# Substitutions in a nanobody against a Demequina death-on-curing family toxin

The target is a type II toxin-antitoxin system death-on-curing family toxin from Demequina.

Target sequence (possibly one domain of the protein): MDSYAGASRSVSVRLAPQHALRANEYLLGRSALLINQHGLESALERPFATFEGVPLHPTLISQAAALLEALCQNHPFDDGNKRTAWMLTLAFLRLNGSPLDAIDNDQAAEFVEGVVEHRYTPDEIAAWLSERSSPTQWR

Starting nanobody, numbered sequentially along the chain: QVQLVESGGGLVQAGDSLRLSCAASGRTSDIKRLGWFRQAPGKERERVASIRVRTGSTDYADSVKGRFTISRDNAKRTLYLQMNTLKPEDTAVYYCAADTYYNETYWGQGTQVTVSS

Structure prediction before any mutation:
Amino acid sequence: MDSYAGASRSVSVRLAPQHALRANEYLLGRSALLINQHGLESALERPFATFEGVPLHPTLISQAAALLEALCQNHPFDDGNKRTAWMLTLAFLRLNGSPLDAIDNDQAAEFVEGVVEHRYTPDEIAAWLSERSSPTQWR
Amino acid sequence: QVQLVESGGGLVQAGDSLRLSCAASGRTSDIKRLGWFRQAPGKERERVASIRVRTGSTDYADSVKGRFTISRDNAKRTLYLQMNTLKPEDTAVYYCAADTYYNETYWGQGTQVTVSS
């Protein structure tokens, strides 16, 4: 099964810092105020981290979980970090062909709050996202 | 790491019923959703029906709703598609598919269903 479906992982589309700035600006209705540029850049690169040449996050869902967690922890903006992190996670998954299902806003906010408060392991974050996402062909 | 094998296809007349089966093996614990897709000549592959493993929740394409029923037998690791009131428009190669918790999709080789008028 090596050539058809089982080796179908592709290089994920990356988000750039300007995507984060635009998301934060949209949510707040004003120019983004980035208080930790290194923290933003580090979070956006987290999905693609390697250890000794081996990807730390080998699946799209694990990459999305790493992105959400890093944005929540690094707190790169003066305000709107949780909502910005969520919006970027949605965008990342959509760009990479596995959009999230419609999720109740209160449920999403509760989940992101839990990520910020360290209530979930990385695997639990990935499982939560996986259960609520669908590769495009399944929609 | 998931293998899927379909069976039960064939030639039938309009109005007939047919039951497709799909045996799943390998890392079946990774599967979050099972489903049936079909591809008619000259058309894109389309989703027919799906079932979520954890909840049993089902979803159907509008074109088959009320006529087709997806189900599974957990003990036998087998997915079924009961197709009633078949129409010539249902003629296609039918594929079993499995979606995993890491959003990889595995496909069977397909089984031909031909519905003559």
């Amino acid at each position: 099964m090596d050539s058809y479906a089982g080796a179908s992982r592709s290089v994920s589309v990356r988000l750039a810092p300007q995507h984060a700035l635009r998301a934060n600006e949209y949510l707040l209705g004003r120019s983004a105020l980035l208080i930790n540029q290194h923290g933003l850049e580090s979070a956006l690169e987290r999905p693609f981290a390697t250890f000794e040449g081996v990807p730390l996050h080998p699946t799209l869902i694990s990459q999305a979980a790493a992105l959400l967690e890093a944005l929540c922890q690094n707190h790169p903006f003066d305000d709107g970090n949780k909502r910005t992190a969520w919006m970027l996670t949605l965008a990342f998954l959509r760009l990479n062909g596995s959009p999230l299902d419609a999720i109740d806003n209160d449920q999403a906010a509760e989940f992101v709050e839990g990520v910020v408060e360290h209530r979930y392991t990385p695997d639990e974050i990935a499982a939560w996202l996986s259960e609520r996402s669908s590769p495009t062909q399944w929609r | 790491q998931v293998q899927l094998v379909e069976s039960g296809g064939g030639l039938v007349q309009a109005g007939d019923s047919l039951r497709l089966s799909c045996a799943a093996s390998g890392r079946t614990s990774d599967i979050k959703r099972l489903g049936w897709f079909r591809q008619a000549p000259g058309k894109e592959r389309e989703r027919v029906a799906s079932i979520r493993v954890r909840t049993g929740s089902t979803d159907y394409a509008d074109s088959v709703k009320g006529r087709f029923t997806i189900s599974r037998d957990n003990a036998k690791r087998t997915l079924y598609l009961q197709m009633n009131t078949l129409k010539p428009e249902d003629t296609a190669v039918y594929y079993c598919a499995a979606d995993t918790y890491y959003n990889e999709t595995y496909w069977g080789q397909g089984t031909q269903v031909t519905v003559s008028s």

All structures and effects on binding described here are computed rather than measured.

## Trial 1: S to L at position 50

Changing S to L at position 50, in CDR2, is predicted to weaken binding greatly. The small serine lies against target W138, whereas the leucine variant cannot be placed reliably on the target. There may be too little room beside the tryptophan for a larger side chain. The starting design remains the parent, the best design so far and the basis of the next trial.

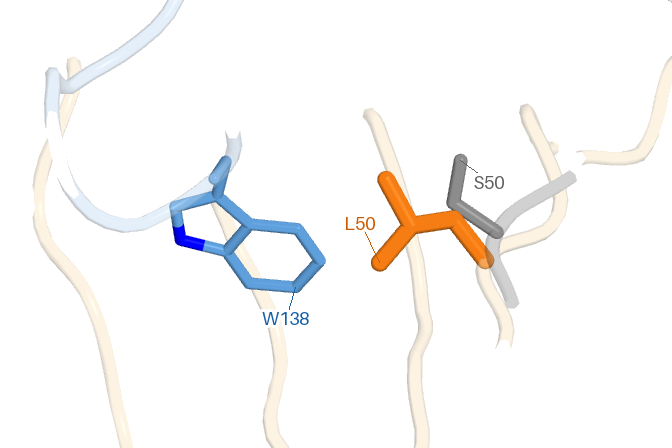
S to L at position 50 beside target W138, with the old side chain in gray, the new one in orange and the target in blue. Dashes in these pictures mark polar contacts in a single prediction; only those that persist from model to model count as bonds in the text.

## Trial 2: T to W at position 105

Substituting T to W at position 105, in CDR3, is predicted to impair binding. The threonine hydrogen-bonds to target Q137 and W138 and rests against W138. Tryptophan only touches Q137, and the nanobody shifts, gaining some contacts but losing others made by its F37, R47 and Y101. The large ring appears to be a poor replacement for a compact hydrogen-bonding group, and T105 stays.

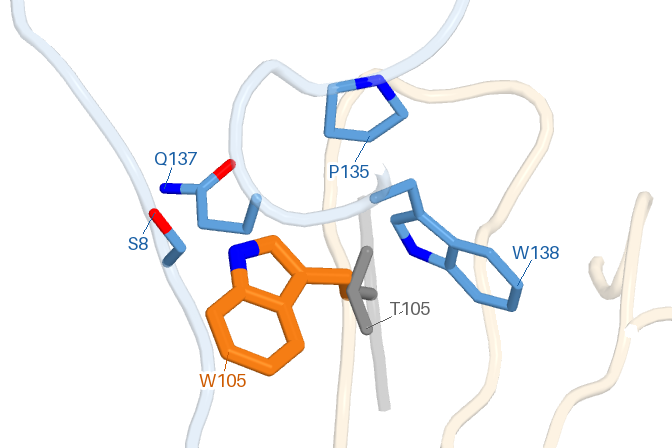
T to W at position 105, with target S8, P135, Q137 and W138.

## Trial 3: Y to G at position 102

With Y to G at position 102, in CDR3, the design is expected to be a much stronger binder. The tyrosine leans on target T59, while glycine only grazes T59, L60 and I61. Nanobody R52 also loses its salt bridge to target D101. Lost contacts do not explain the gain, but glycine may relieve crowding or allow a more favorable loop conformation. This variant becomes the parent.

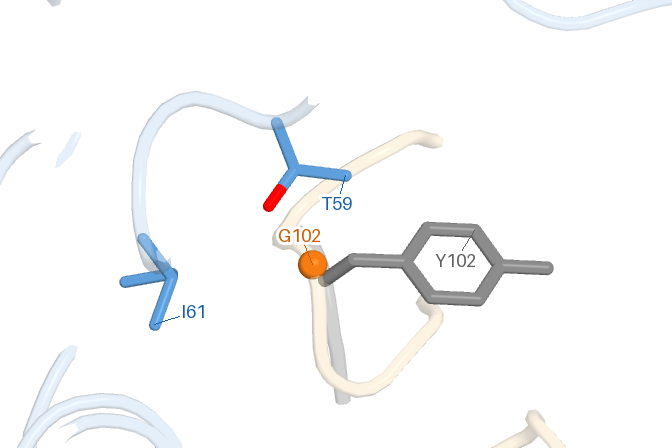
Y to G at position 102, with target T59 and I61.

## Trial 4: R to S at position 54

The substitution R to S at position 54, in CDR2, is predicted to leave binding about the same. The arginine forms a salt bridge with target E131, and serine makes no lasting contact. The ion pair apparently adds little, perhaps because water solvates both charges well when they are apart. The parent keeps R54.

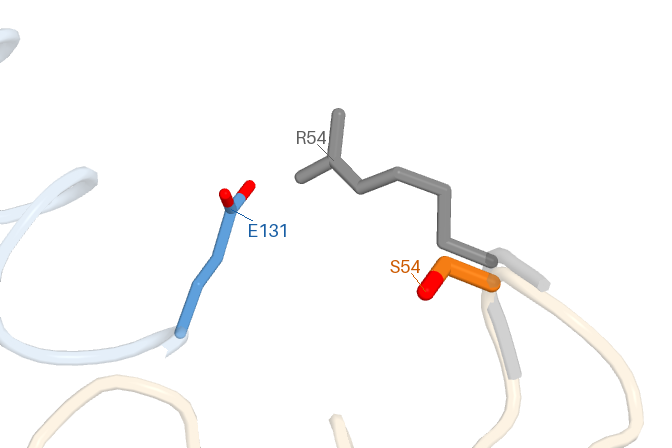
R to S at position 54, with target E131.

## Trial 5: R to M at position 33

Changing R to M at position 33, in CDR1, is predicted to weaken binding. Both side chains lie against target W138, but only arginine hydrogen-bonds to target S134 and the S133 backbone. New contacts from nanobody R52 and R54 do not seem to make up for the missing polar group. The substitution is dropped.

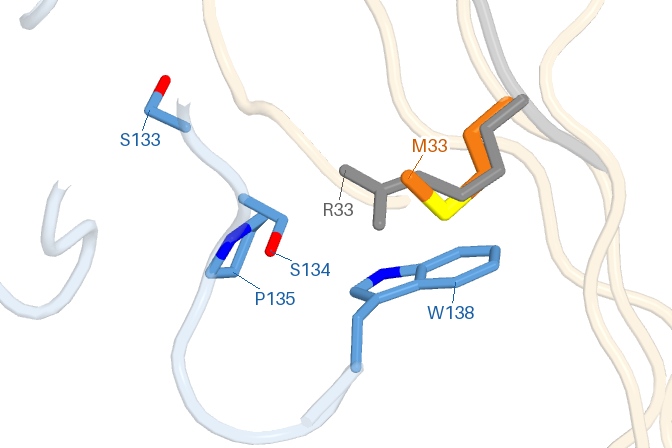
R to M at position 33, with target S133, S134, P135 and W138.

## Trial 6: L to M at position 34

No appreciable change in binding is predicted for L to M at position 34, in CDR1. Either residue has only marginal contact with target W138, so this exchange of hydrophobic side chains probably matters little to the interface. The parent is unchanged.

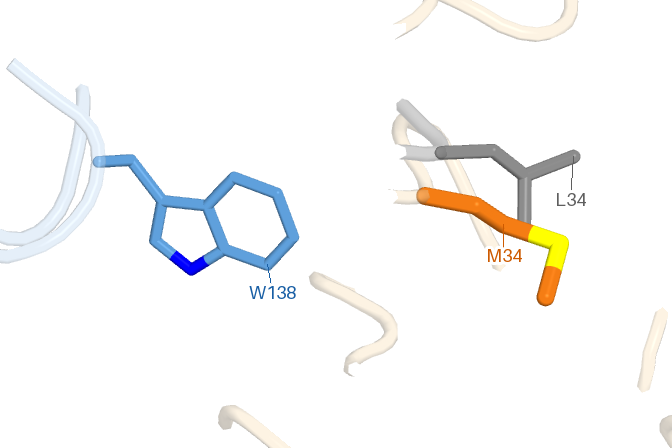
L to M at position 34, with target W138.

## Trial 7: G to V at position 102

The variant with G to V at position 102 is expected to be a weaker binder. Valine settles against target T59, which glycine scarcely reaches. Nanobody R52 regains its salt bridge to target D101, while nanobody K32 loses a hydrogen bond to target S130. A branched side chain may restrict the loop in a way that outweighs the added contact, and G102 is retained.

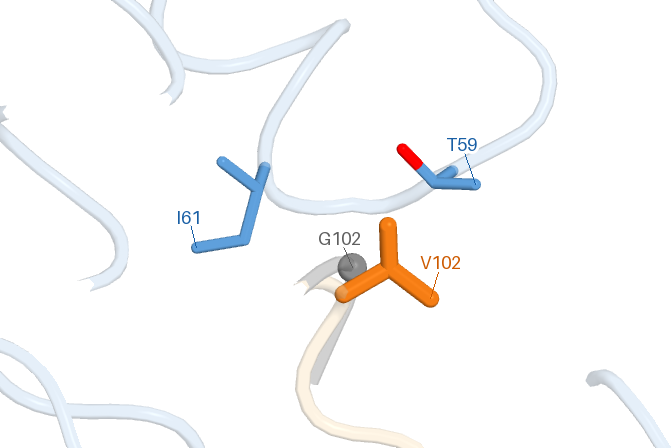
G to V at position 102, with target T59 and I61.

## Trial 8: L to V at position 34

Substituting L to V at position 34 leaves predicted binding essentially unchanged. Like leucine, the shorter valine only brushes target W138, suggesting that the interface is insensitive to this modest loss of bulk. The parent keeps L34.

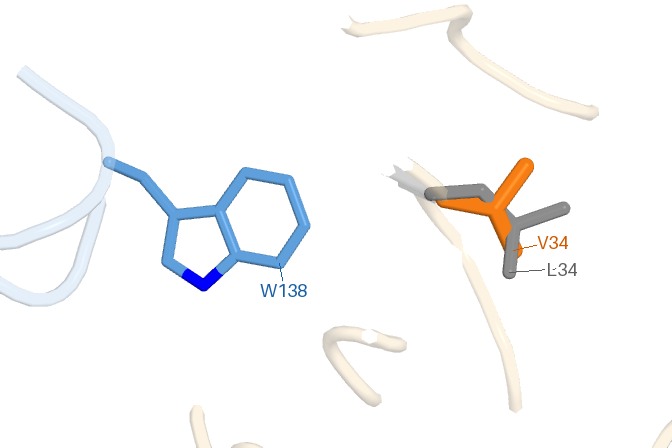
L to V at position 34, with target W138.

## Trial 9: Y to N at position 101

The substitution Y to N at position 101, in CDR3, is predicted to improve binding. Both residues hydrogen-bond to target S130 through their own backbone, so the contacts do not account for the difference. A smaller polar residue may suit the shape of the loop next to nanobody G102. N101 is carried forward.

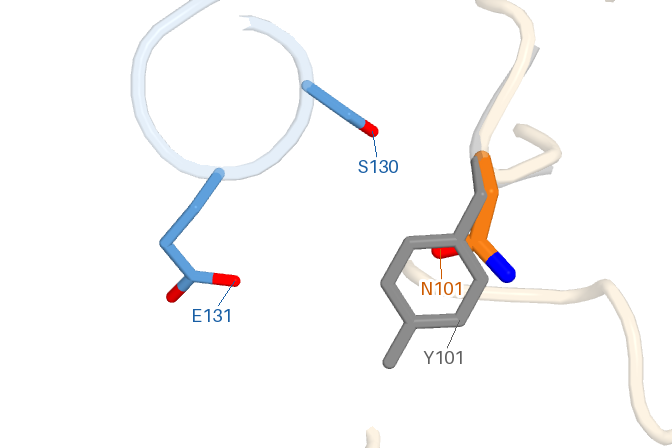
Y to N at position 101, with target S130 and E131.

## Trial 10: D to L at position 99

Changing D to L at position 99, in CDR3, is predicted to strengthen binding. Both side chains sit against target P135 and W138, whose largely nonpolar rings probably suit leucine better than a charged carboxylate. Nanobody W107 gains contact with target Q137, although hydrogen bonds from nanobody R33 to target S134 and from nanobody T105 to target Q137 are lost. L99 joins N101 and G102 in the parent.

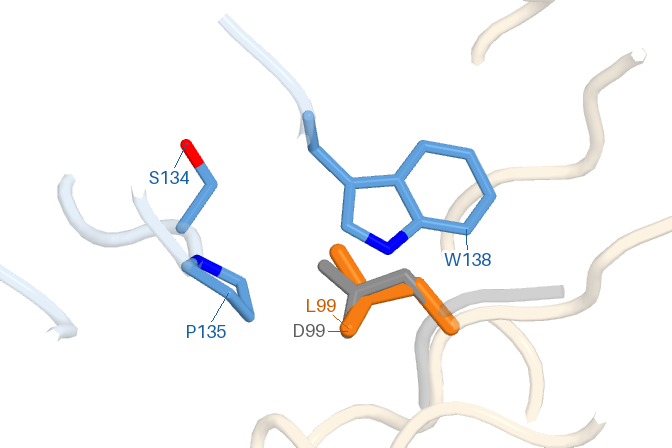
D to L at position 99, with target S134, P135 and W138.

## Trial 11: L to F at position 99

With L to F at position 99, the design is expected to be a far weaker binder. Leucine fits against target P135 and W138, but phenylalanine yields no dependable model of the complex. Hydrophobicity alone seems insufficient, and the rigid aromatic ring may be too large for the space. L99 stays.

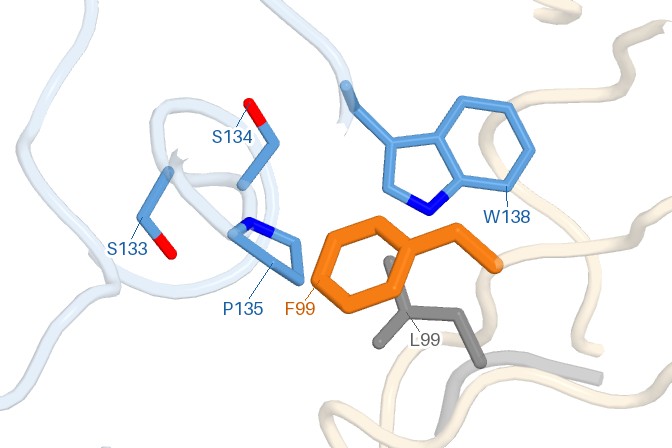
L to F at position 99, with target S133, S134, P135 and W138.

## Trial 12: G to Y at position 102

The reversion G to Y at position 102 is predicted to impair binding. Tyrosine restores the contact with target T59, and nanobody R52 gains salt bridges to target D101 and E131 and a hydrogen bond to the E131 backbone. As with valine, the added contacts do not explain the outcome, which suggests that glycine's small size or flexibility matters more. The parent keeps G102.

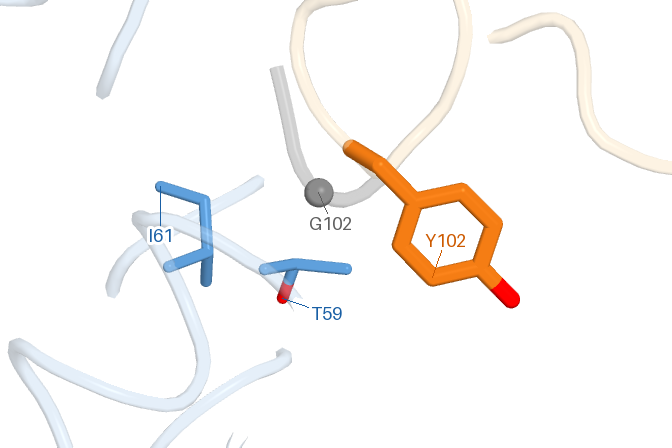
G to Y at position 102, with target T59 and I61.

## Trial 13: N to I at position 103

Substituting N to I at position 103, in CDR3, is predicted to weaken binding sharply. The asparagine nestles against target I61 and P135 while hydrogen-bonding to target S98 and S133. Isoleucine touches target I61, S130, S133 and P135, but its side chain cannot form hydrogen bonds. Nanobody K32, R47 and R54 lose polar contacts too, so the amide may help to position the wider interface. N103 is retained.

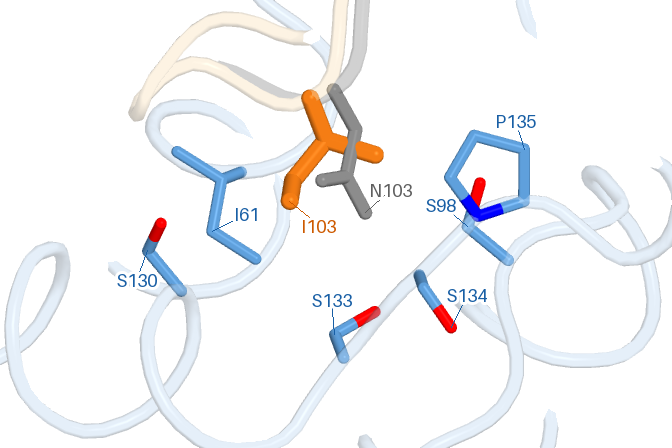
N to I at position 103, with target I61, S98, S130, S133, S134 and P135.

## Trial 14: Y to I at position 106

Binding is predicted to stay much the same with Y to I at position 106, in CDR3. The tyrosine rests on target G6, whereas isoleucine has no persistent partner on the target. That contact appears dispensable, but the substitution offers no advantage and is not kept.

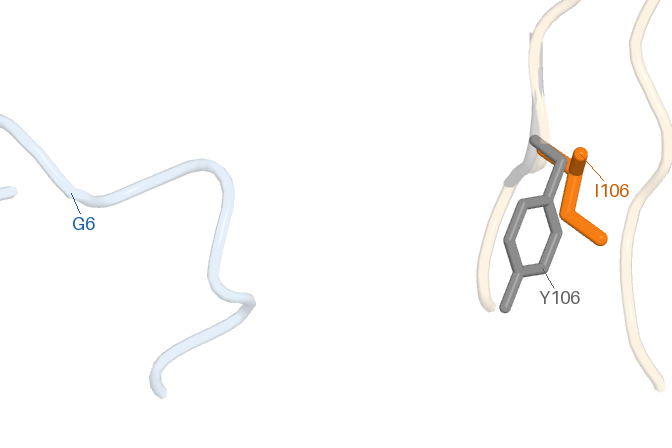
Y to I at position 106, with target G6.

## Trial 15: R to T at position 33

The substitution R to T at position 33 is predicted to impair binding severely. In this parent, the arginine lies along target W138 and hydrogen-bonds to its backbone. Threonine still touches W138 but lacks that bond. The nanobody shifts, and despite new contacts from its R52 and W107, its F37 parts from target Q137 and its R47 from target W138. Together with the methionine trial, this suggests that both reach and a polar tip matter. R33 stays.

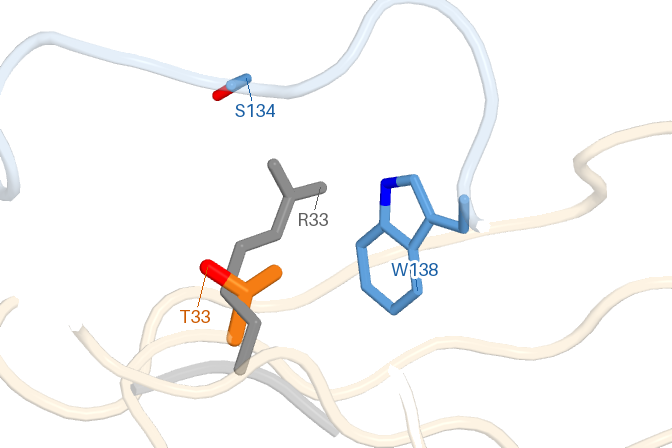
R to T at position 33, with target S134 and W138.

## Trial 16: A to Y at position 97

The variant with A to Y at position 97, in CDR3, is expected to be a much weaker binder. The alanine sits directly against target W138, yet the larger tyrosine holds no stable target contact. Nanobody R33, F37 and R47 lose interactions with target Q137 or W138, while nanobody R54 and W107 gain contacts. The ring probably crowds the space that accommodates W138, and the parent keeps A97.

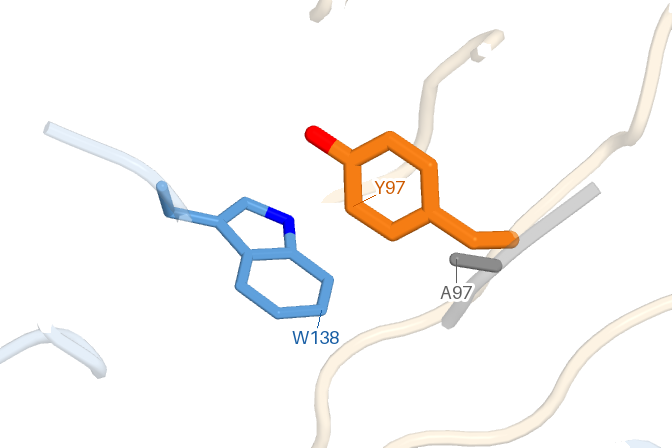
A to Y at position 97, with target W138.

## Trial 17: L to V at position 34

Made on the parent that now carries L99 and N101, L to V at position 34 is again predicted to have little effect on binding. Contact with target W138 is minimal before and after, so the CDR3 changes do not seem to have made this position more sensitive. Valine is not adopted.

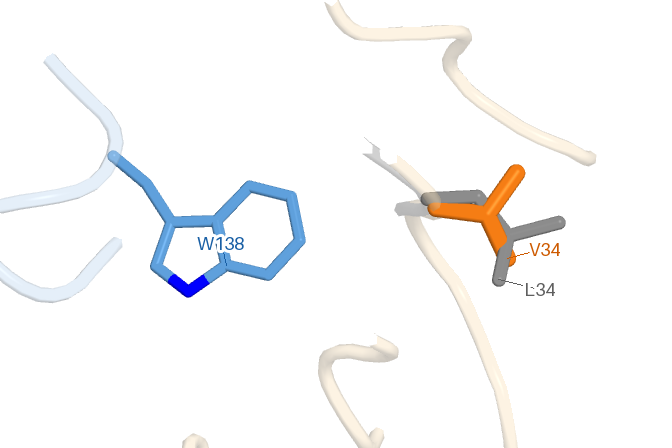
L to V at position 34, shown with target W138.

## Trial 18: L to M at position 34

With L to M at position 34, the design is expected to bind about as well as the current parent. Methionine, like leucine, hardly reaches target W138, consistent with a minor role at the interface. L34 remains.

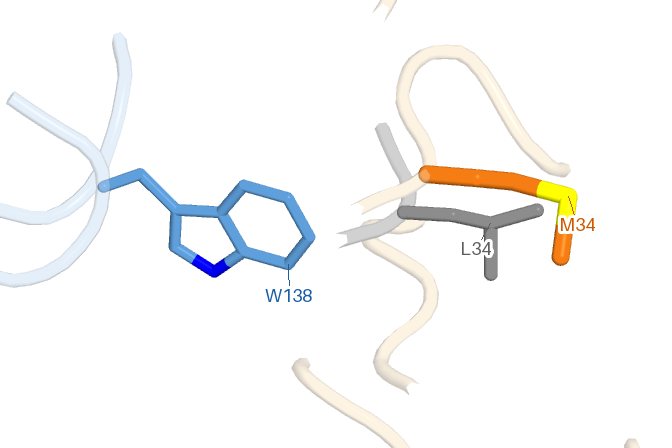
L to M at position 34, shown with target W138.

## Final design: D to L at position 99, Y to N at position 101 and Y to G at position 102

The best design is the parent established in trial 10, which carries these three CDR3 substitutions. It is expected to be a much stronger binder than the starting nanobody, and its interface is modelled with confidence.

Final sequence: QVQLVESGGGLVQAGDSLRLSCAASGRTSDIKRLGWFRQAPGKERERVASIRVRTGSTDYADSVKGRFTISRDNAKRTLYLQMNTLKPEDTAVYYCAALTNGNETYWGQGTQVTVSS

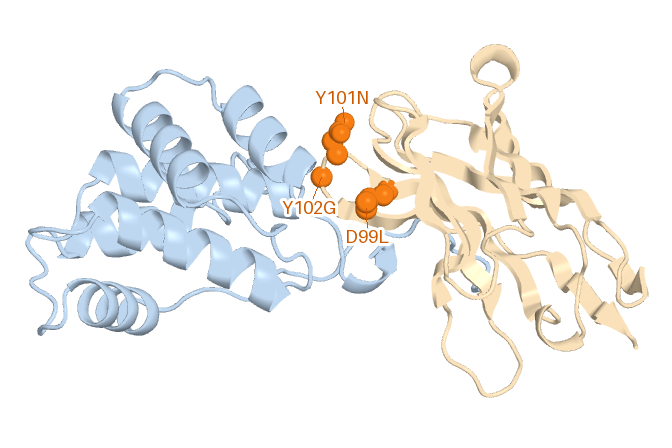
The whole final complex, with the target in pale blue, the nanobody in pale orange and the side chains that differ from the start as orange spheres.

## What the predictions favor against this target

The predictions favor a binder that closely surrounds target W138, here with nanobody R33, F37, R47, S50, A97, L99 and T105. Positions 50 and 97 favor small side chains, and position 99 favors aliphatic leucine over charged aspartate or aromatic phenylalanine. Position 33 is best served by the long, hydrogen-bonding arginine, and position 105 by the compact, polar threonine. Framework F37 and R47 make contacts in the model but are not themselves varied.

Alongside this site, the favored contacts are polar. Nanobody N103 hydrogen-bonds to target S98 and S133, and nanobody K32, also unvaried, to target S130 and S133. In CDR3, asparagine is preferred to tyrosine at position 101, where the backbone makes the contact, and glycine is preferred at position 102. Nanobody positions 34, 54 and 106 tolerate the substitutions tried without benefit.

The predictions argue against adding bulk around target W138, removing the hydrogen-bonding groups of nanobody R33 or N103, and trading nanobody G102 for a side chain that adds contact with target T59.